Designing a nanobody against a bacterial DUF2283 domain-containing protein

How does a binder grip a surface with so little hydrophobic area? This site on a bacterial DUF2283 domain-containing protein spreads across strands and loops, where a few nonpolar side chains lie among serines, threonines and acidic residues. Polar groups like these are well served by water, and a binder must compensate for the water it displaces. All structures and outcomes here are model predictions, not experimental findings.

Target sequence: MKISYDAEVDALSITFRETTVTTQHLAEGIAADYDAEGQLAGIEILDAVKRFGGQETLRQVIIEGIGLSVTNENMTNVEKTTA

Starting nanobody: QVQLVESGGGSVQAGGSLRLSCAASGNISSIKAMGWFRQAPGKEREGVAALKTGNGIKYYADSVKGRFTVSLDNAKNTVYLQMNSLKPEDTALYYCAAFVRDLAPASFYPELVKYWGQGTQVTVSA

Residues are numbered sequentially along each chain, not by an antibody scheme. All mutations are in the binder, and each variant is made from, and compared with, the best design so far. At first that is the starting nanobody, which the model cannot place on the target with confidence.

1. Would one expect Arg101Tyr + Leu112Phe to bind less well than the starting design? Result: Yes, weaker binding is predicted. Both mutations put aromatic rings into CDR3, and one removes a positive charge. Neither design has a reliable pose, so contacts cannot explain the loss.

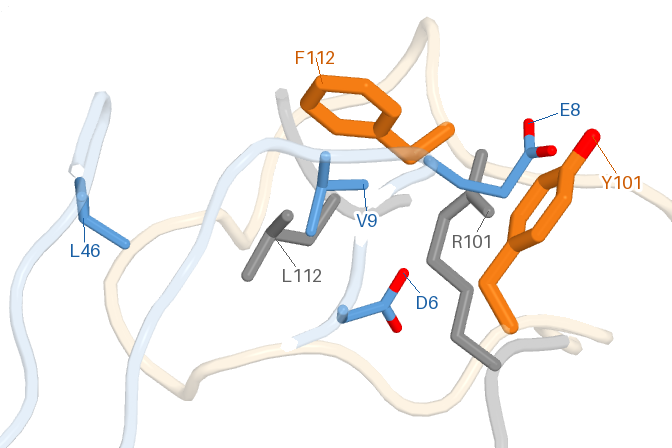
Arg101Tyr + Leu112Phe near target Asp6, Glu8, Val9 and Leu46, with old side chains gray, new ones orange and target residues blue. These views use one predicted model apiece and draw its polar contacts as dashes; some don't hold up in repeat predictions, and the text doesn't count them.

2. Tighter or looser binding after Arg101Val + Tyr109Phe? Result: Neither, really, as modelled. CDR3 gives up a charge and a hydroxyl, and its placement stays uncertain. A tie between two poorly placed designs says little about whether those groups matter, and the starting design is kept.

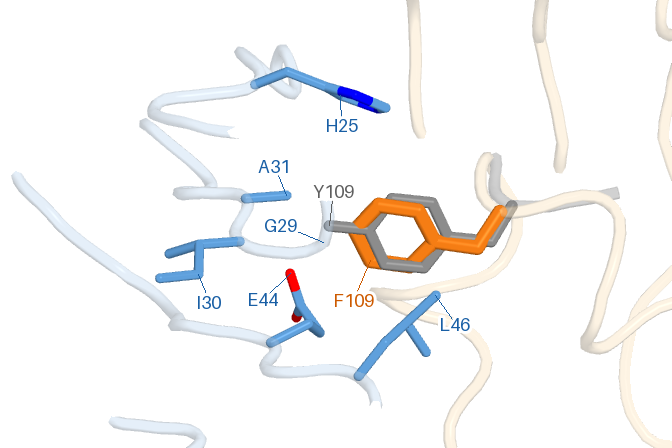
Tyr109Phe with target residues including Ala31, Glu44 and Leu46.

3. How would you describe the impact of Arg101His + Pro105Tyr on binding? Result: Negligible, by prediction. CDR3 trades arginine for a shorter, mostly neutral side chain and rigid proline for a large aromatic one. No dependable pose emerges, and neither mutation is kept.

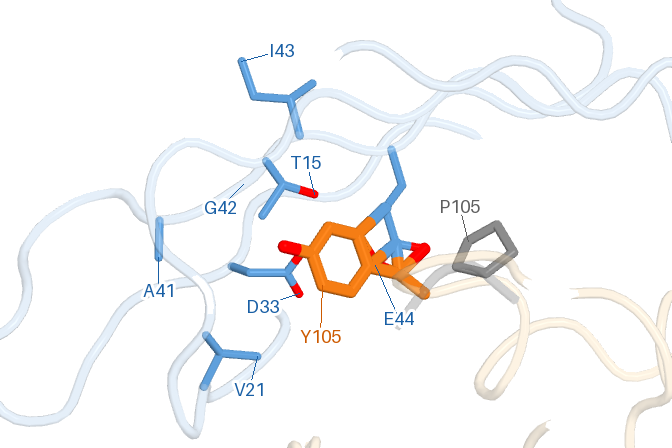
Pro105Tyr with target residues including Val21, Asp33 and Glu44.

4. Does Lys58Thr + Ala106Ser reduce affinity for the target? Result: Yes, computed affinity falls. Small hydroxyl side chains enter CDR2 and CDR3. They might seem to suit a polar site, but the pose remains unresolved and neither can be blamed alone.

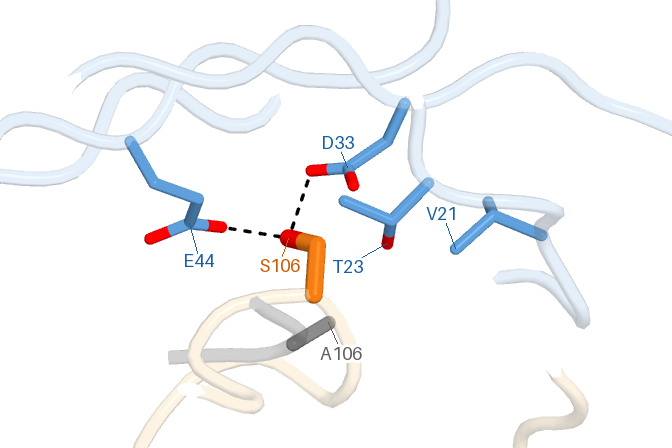
Ala106Ser with target Val21, Thr23, Asp33 and Glu44.

5. Is Leu103Gly affinity-enhancing, affinity-reducing or neutral? Result: Affinity-reducing, in the model. Glycine removes a hydrophobic side chain from CDR3 and frees its backbone. A floppier loop may cost more to order, though there are no trustworthy contacts to support that reading.

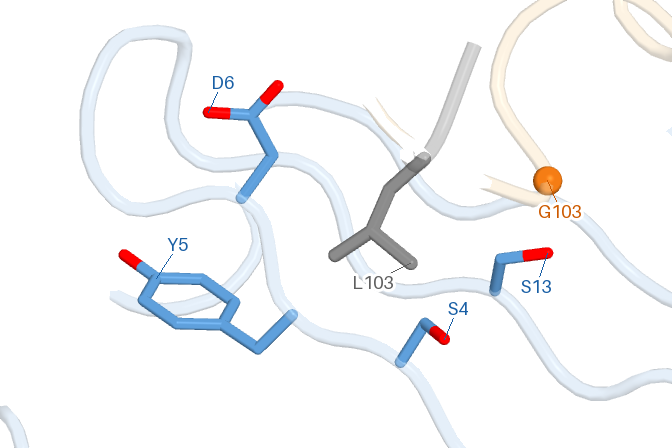
Leu103Gly with target Ser4, Tyr5, Asp6 and Ser13.

6. Does Arg101Tyr alone undermine the best design so far? Result: Yes, predicted binding weakens. This isolates one mutation from variant 1, still without a settled pose. Lost charge is not a full explanation, since the pairs carrying valine or histidine here held level.

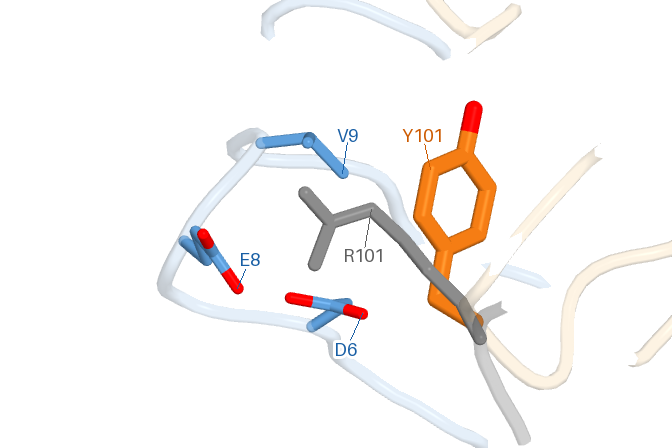
Arg101Tyr with target Asp6, Glu8 and Val9.

7. Would one anticipate weaker binding from Tyr59Pro? Result: Yes, the model anticipates it. Proline removes an aromatic ring and a backbone NH from CDR2, and generally fits poorly in strands. With placement uncertain on both sides, the cause stays open.

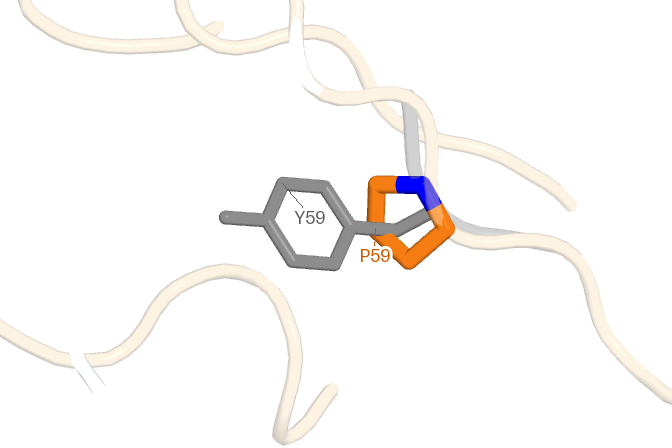
Tyr59Pro, with the old binder laid onto the new pose and no target residue close enough to draw.

8. Tighter or looser after Ile57Arg + Leu103Tyr? Result: Looser, by prediction. Two aliphatic side chains give way to a positive charge in CDR2 and an aromatic ring in CDR3. The binder still has no convincing position, and the two effects cannot be separated.

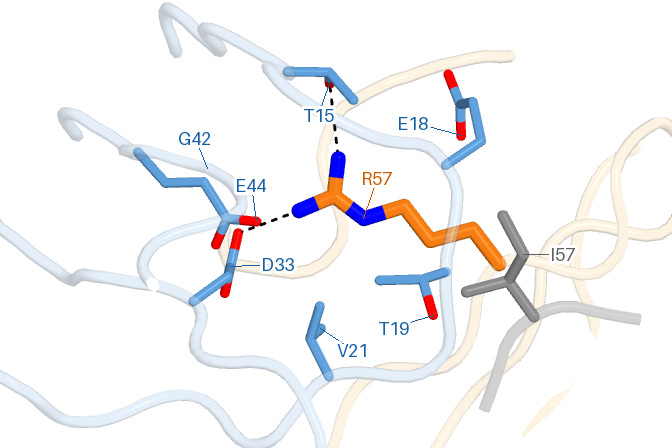
Ile57Arg with target residues including Glu18, Thr19, Val21 and Asp33.

9. What is the impact of Ser107Arg? Result: Positive, the model suggests, and this becomes the best design so far. A credible pose appears, with the new CDR3 arginine lying against target Leu46. Its long side chain can cover nonpolar surface beyond serine's reach, and its charge plausibly suits the acidic surroundings. In this pose, binder Arg101 forms salt bridges with target Asp6 and Glu8.

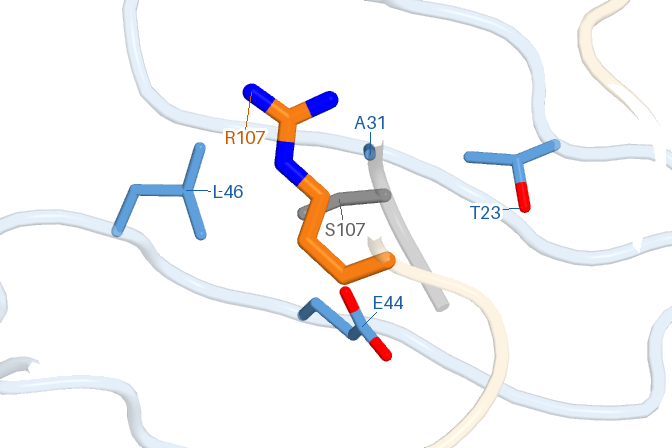
Ser107Arg with target Thr23, Ala31, Glu44 and Leu46.

10. Does Asp102Pro + Arg107Ser reduce affinity? Result: Yes, predicted affinity drops sharply. Binder Asp102 has no consistent target contact to lose, but Arg107 gives up its packing on target Leu46, and the pose becomes unreliable again. Undoing the previous gain probably contributes, as may the proline's constraint on CDR3.

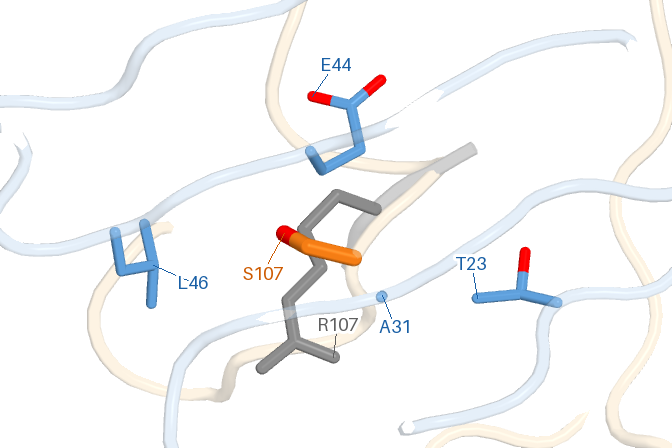
Arg107Ser with target Thr23, Ala31, Glu44 and Leu46.

11. How should Arg101Tyr be classified now that Arg107 is present? Result: Strongly affinity-reducing, as computed. The salt bridges to target Asp6 and Glu8 go, and so does confidence in the pose. Neutral tyrosine cannot balance two carboxylates, so Arg101 appears to anchor this arrangement.

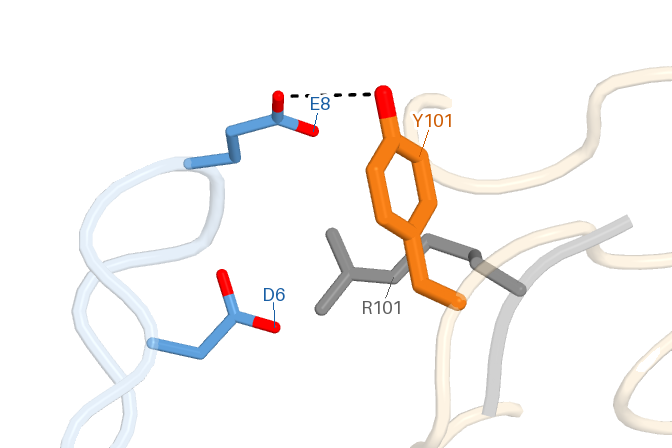
Arg101Tyr with target Asp6 and Glu8.

12. Does Arg107Ser + Phe108Leu undermine the best design so far? Result: Yes, modelled binding is weaker. Binder Ser107 touches target Glu44 in place of Leu46, while position 108 has no lasting target contact as either residue. The pose shifts: binder Asp62 meets target Thr22 and binder Leu103 meets target Asp6, but binder Lys58 loses its backbone hydrogen bond to target Thr20. Losing the arginine is the likelier cause, though it is not isolated.

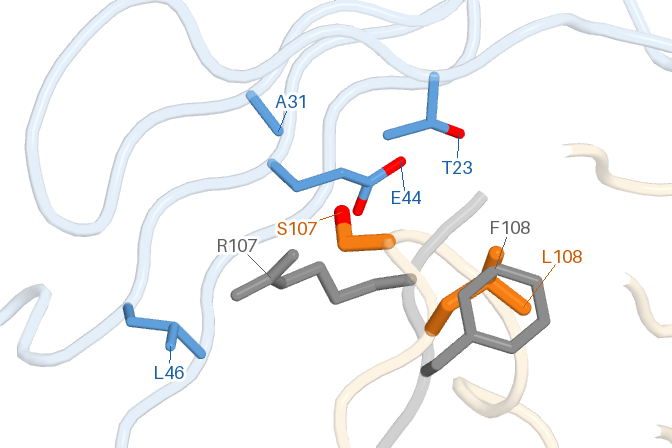
Arg107Ser + Phe108Leu with target Thr23, Ala31, Glu44 and Leu46.

13. Would one expect Tyr109Phe to bind less well? Result: Yes, weaker binding is expected. The CDR3 ring keeps target Val9 and Leu46 and adds Ala11, while binder Asp62 gains contact with target Thr22 and a hydrogen bond to Gln24. These gains do not explain the decline. The hydroxyl may suit the polar surroundings once the binder is docked, which could be why variant 2 shows no such cost.

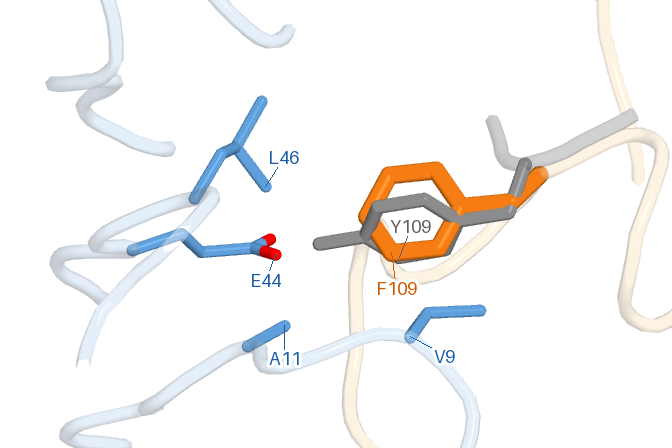
Tyr109Phe with target Val9, Ala11, Glu44 and Leu46.

14. Tighter or looser after Asp102Pro alone? Result: Looser, in the model. Neither residue makes steady contact with the target, so the effect is presumably indirect, perhaps through the shape of CDR3 beside Arg101. The loss is smaller than in variant 10, suggesting that both mutations matter there.

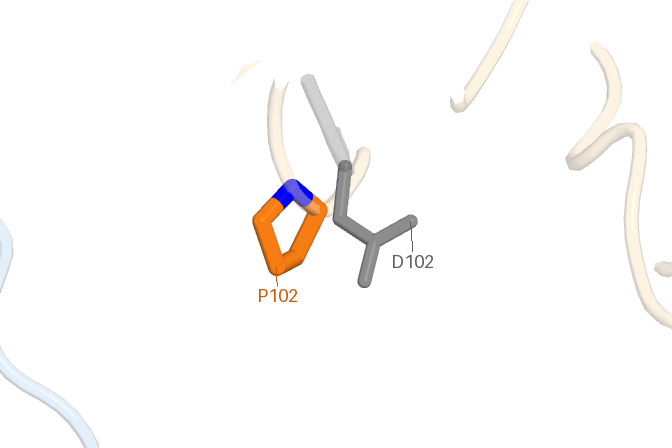
Asp102Pro, with no target residue close enough to draw.

15. How would you describe the impact of Gly56Ser + Lys58Ala? Result: Positive, by prediction, and both CDR2 mutations are carried forward. Binder Ser56 only grazes target Thr20, as glycine did. Binder Ala58 loses lysine's packing on Thr20 but keeps the backbone hydrogen bonds to target Thr20 and Val21, so the main chain seems to do the work here. Elsewhere, binder Leu112 gains contact with target Glu8. Neither mutation can be credited alone.

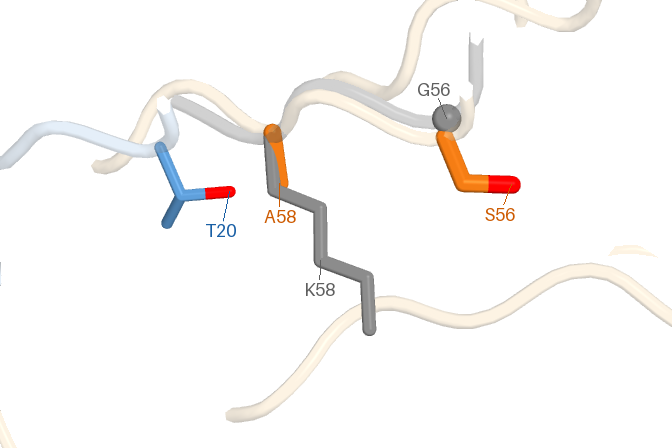
Gly56Ser + Lys58Ala with target Thr20.

16. Does Leu112Phe reduce affinity? Result: Yes, computed affinity falls steeply. This CDR3 leucine rests on target Glu8 and Val9, whereas phenylalanine keeps only Val9. Binder Tyr109 gains contact with target Leu46, but binder Pro105 comes away from target Val21, Asp33 and Glu44. The larger, flat ring probably fits badly and displaces other parts of the loop.

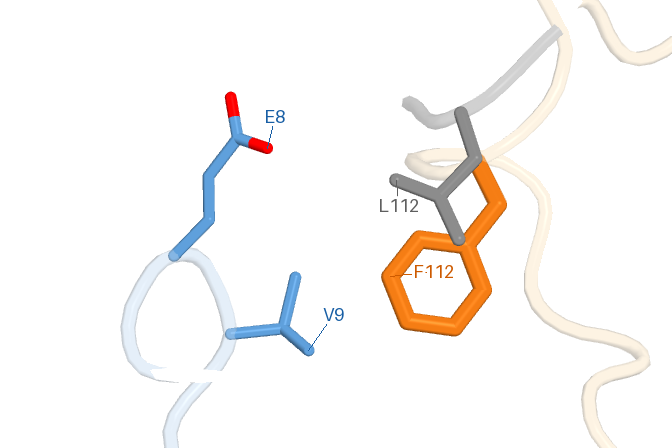
Leu112Phe with target Glu8 and Val9.

17. Is Ala104Arg affinity-enhancing, affinity-reducing or neutral? Result: Affinity-enhancing, as modelled, making it the best design so far. The CDR3 alanine only brushes target Ser13 and Glu44, while arginine reaches out to hydrogen-bond with target Ser4. It also comes close to the like charge of target Lys2. The new bond, perhaps helped by the site's overall acidity, apparently outweighs that repulsion.

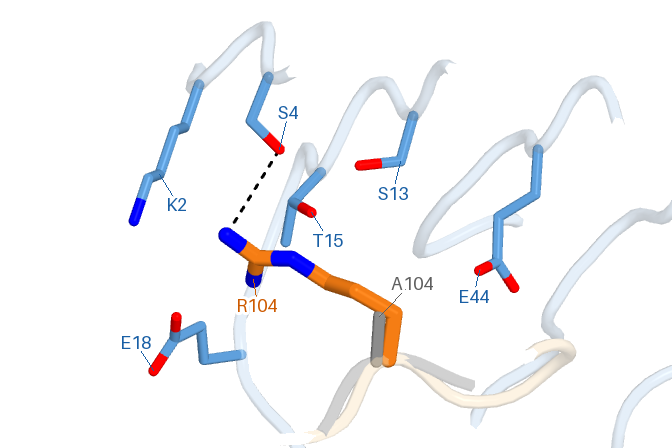
Ala104Arg with target residues including Lys2, Ser4, Ser13 and Glu44.

18. Does Arg101Tyr + Phe108Leu undermine the best design so far? Result: Yes, predicted binding suffers badly. The salt bridges to target Asp6 and Glu8 give way to a glancing contact with Glu8, and binder position 108 still has no regular partner. Binder Ala106 loses its backbone hydrogen bond to target Glu44, while binder Arg107 leaves target Val9 and gains a hydrogen bond to Ser13. Given variant 11, the tyrosine is the main suspect.

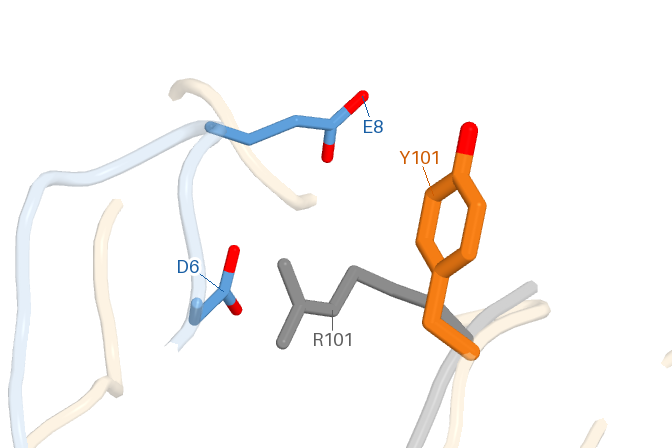
Arg101Tyr with target Asp6 and Glu8.

19. Would one anticipate weaker binding from Arg101Tyr alone in this background? Result: Yes, much weaker binding is predicted. Tyrosine only skims target Asp6, both salt bridges vanish, and binder Arg107 again loses target Val9. The large loss therefore needs no mutation at 108, and arginines elsewhere in CDR3 evidently cannot substitute for this one.

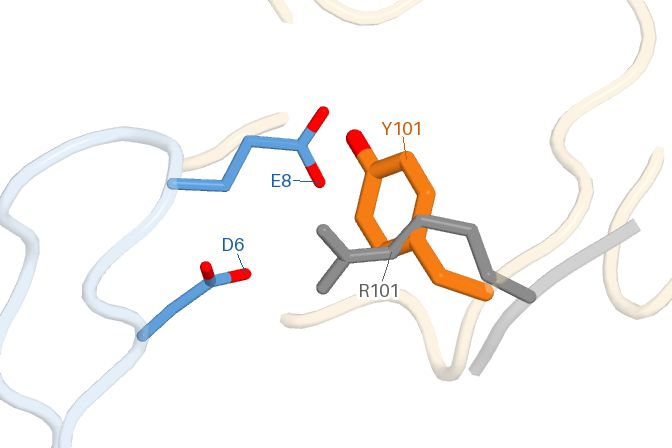
Arg101Tyr with target Asp6 and Glu8.

The best design overall is variant 17, carrying Gly56Ser + Lys58Ala + Ala104Arg + Ser107Arg. Its predicted binding is far better than that of the starting nanobody, although the modelled interface is only moderately confident.

Final nanobody: QVQLVESGGGSVQAGGSLRLSCAASGNISSIKAMGWFRQAPGKEREGVAALKTGNSIAYYADSVKGRFTVSLDNAKNTVYLQMNSLKPEDTALYYCAAFVRDLRPARFYPELVKYWGQGTQVTVSA

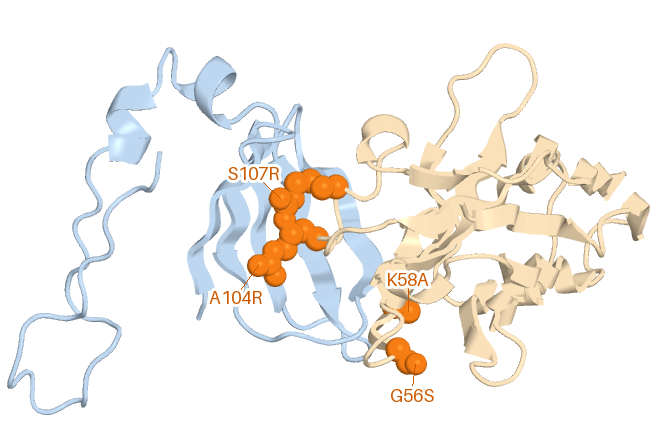
The final complex, with the target pale blue, the binder pale orange and side chains that differ from the start as orange spheres.

What does this target want from a binder? The predictions favor long, positively charged side chains at particular CDR3 positions. In the final model, binder Arg101 pairs with target Asp6 and Glu8. Binder Arg107 forms salt bridges with target Asp6 and Glu44 while packing on Val9, Ala11 and Leu46, and binder Arg104 hydrogen-bonds to target Ser4.

Around these charges, the predictions favor a close fit. Binder Pro105 sits on target Val21, Asp33 and Glu44, and the backbone of binder Ala106 bonds to that same glutamate. Binder Tyr109 covers target Leu46, and binder Leu112 rests on target Glu8 and Val9.

The other part of the interface relies largely on the main chain. Binder Ala58, Tyr60 and Asp62 make backbone hydrogen bonds along target Thr20, Val21 and Thr23, with binder Ile57, Tyr59 and Lys65 packing alongside. A small side chain appears sufficient at 58.

The predictions argue most strongly against tyrosine at binder position 101 and phenylalanine at 112. They also disfavor serine at 107, phenylalanine at 109 and proline at 102, even though that last position makes no steady contact with the target.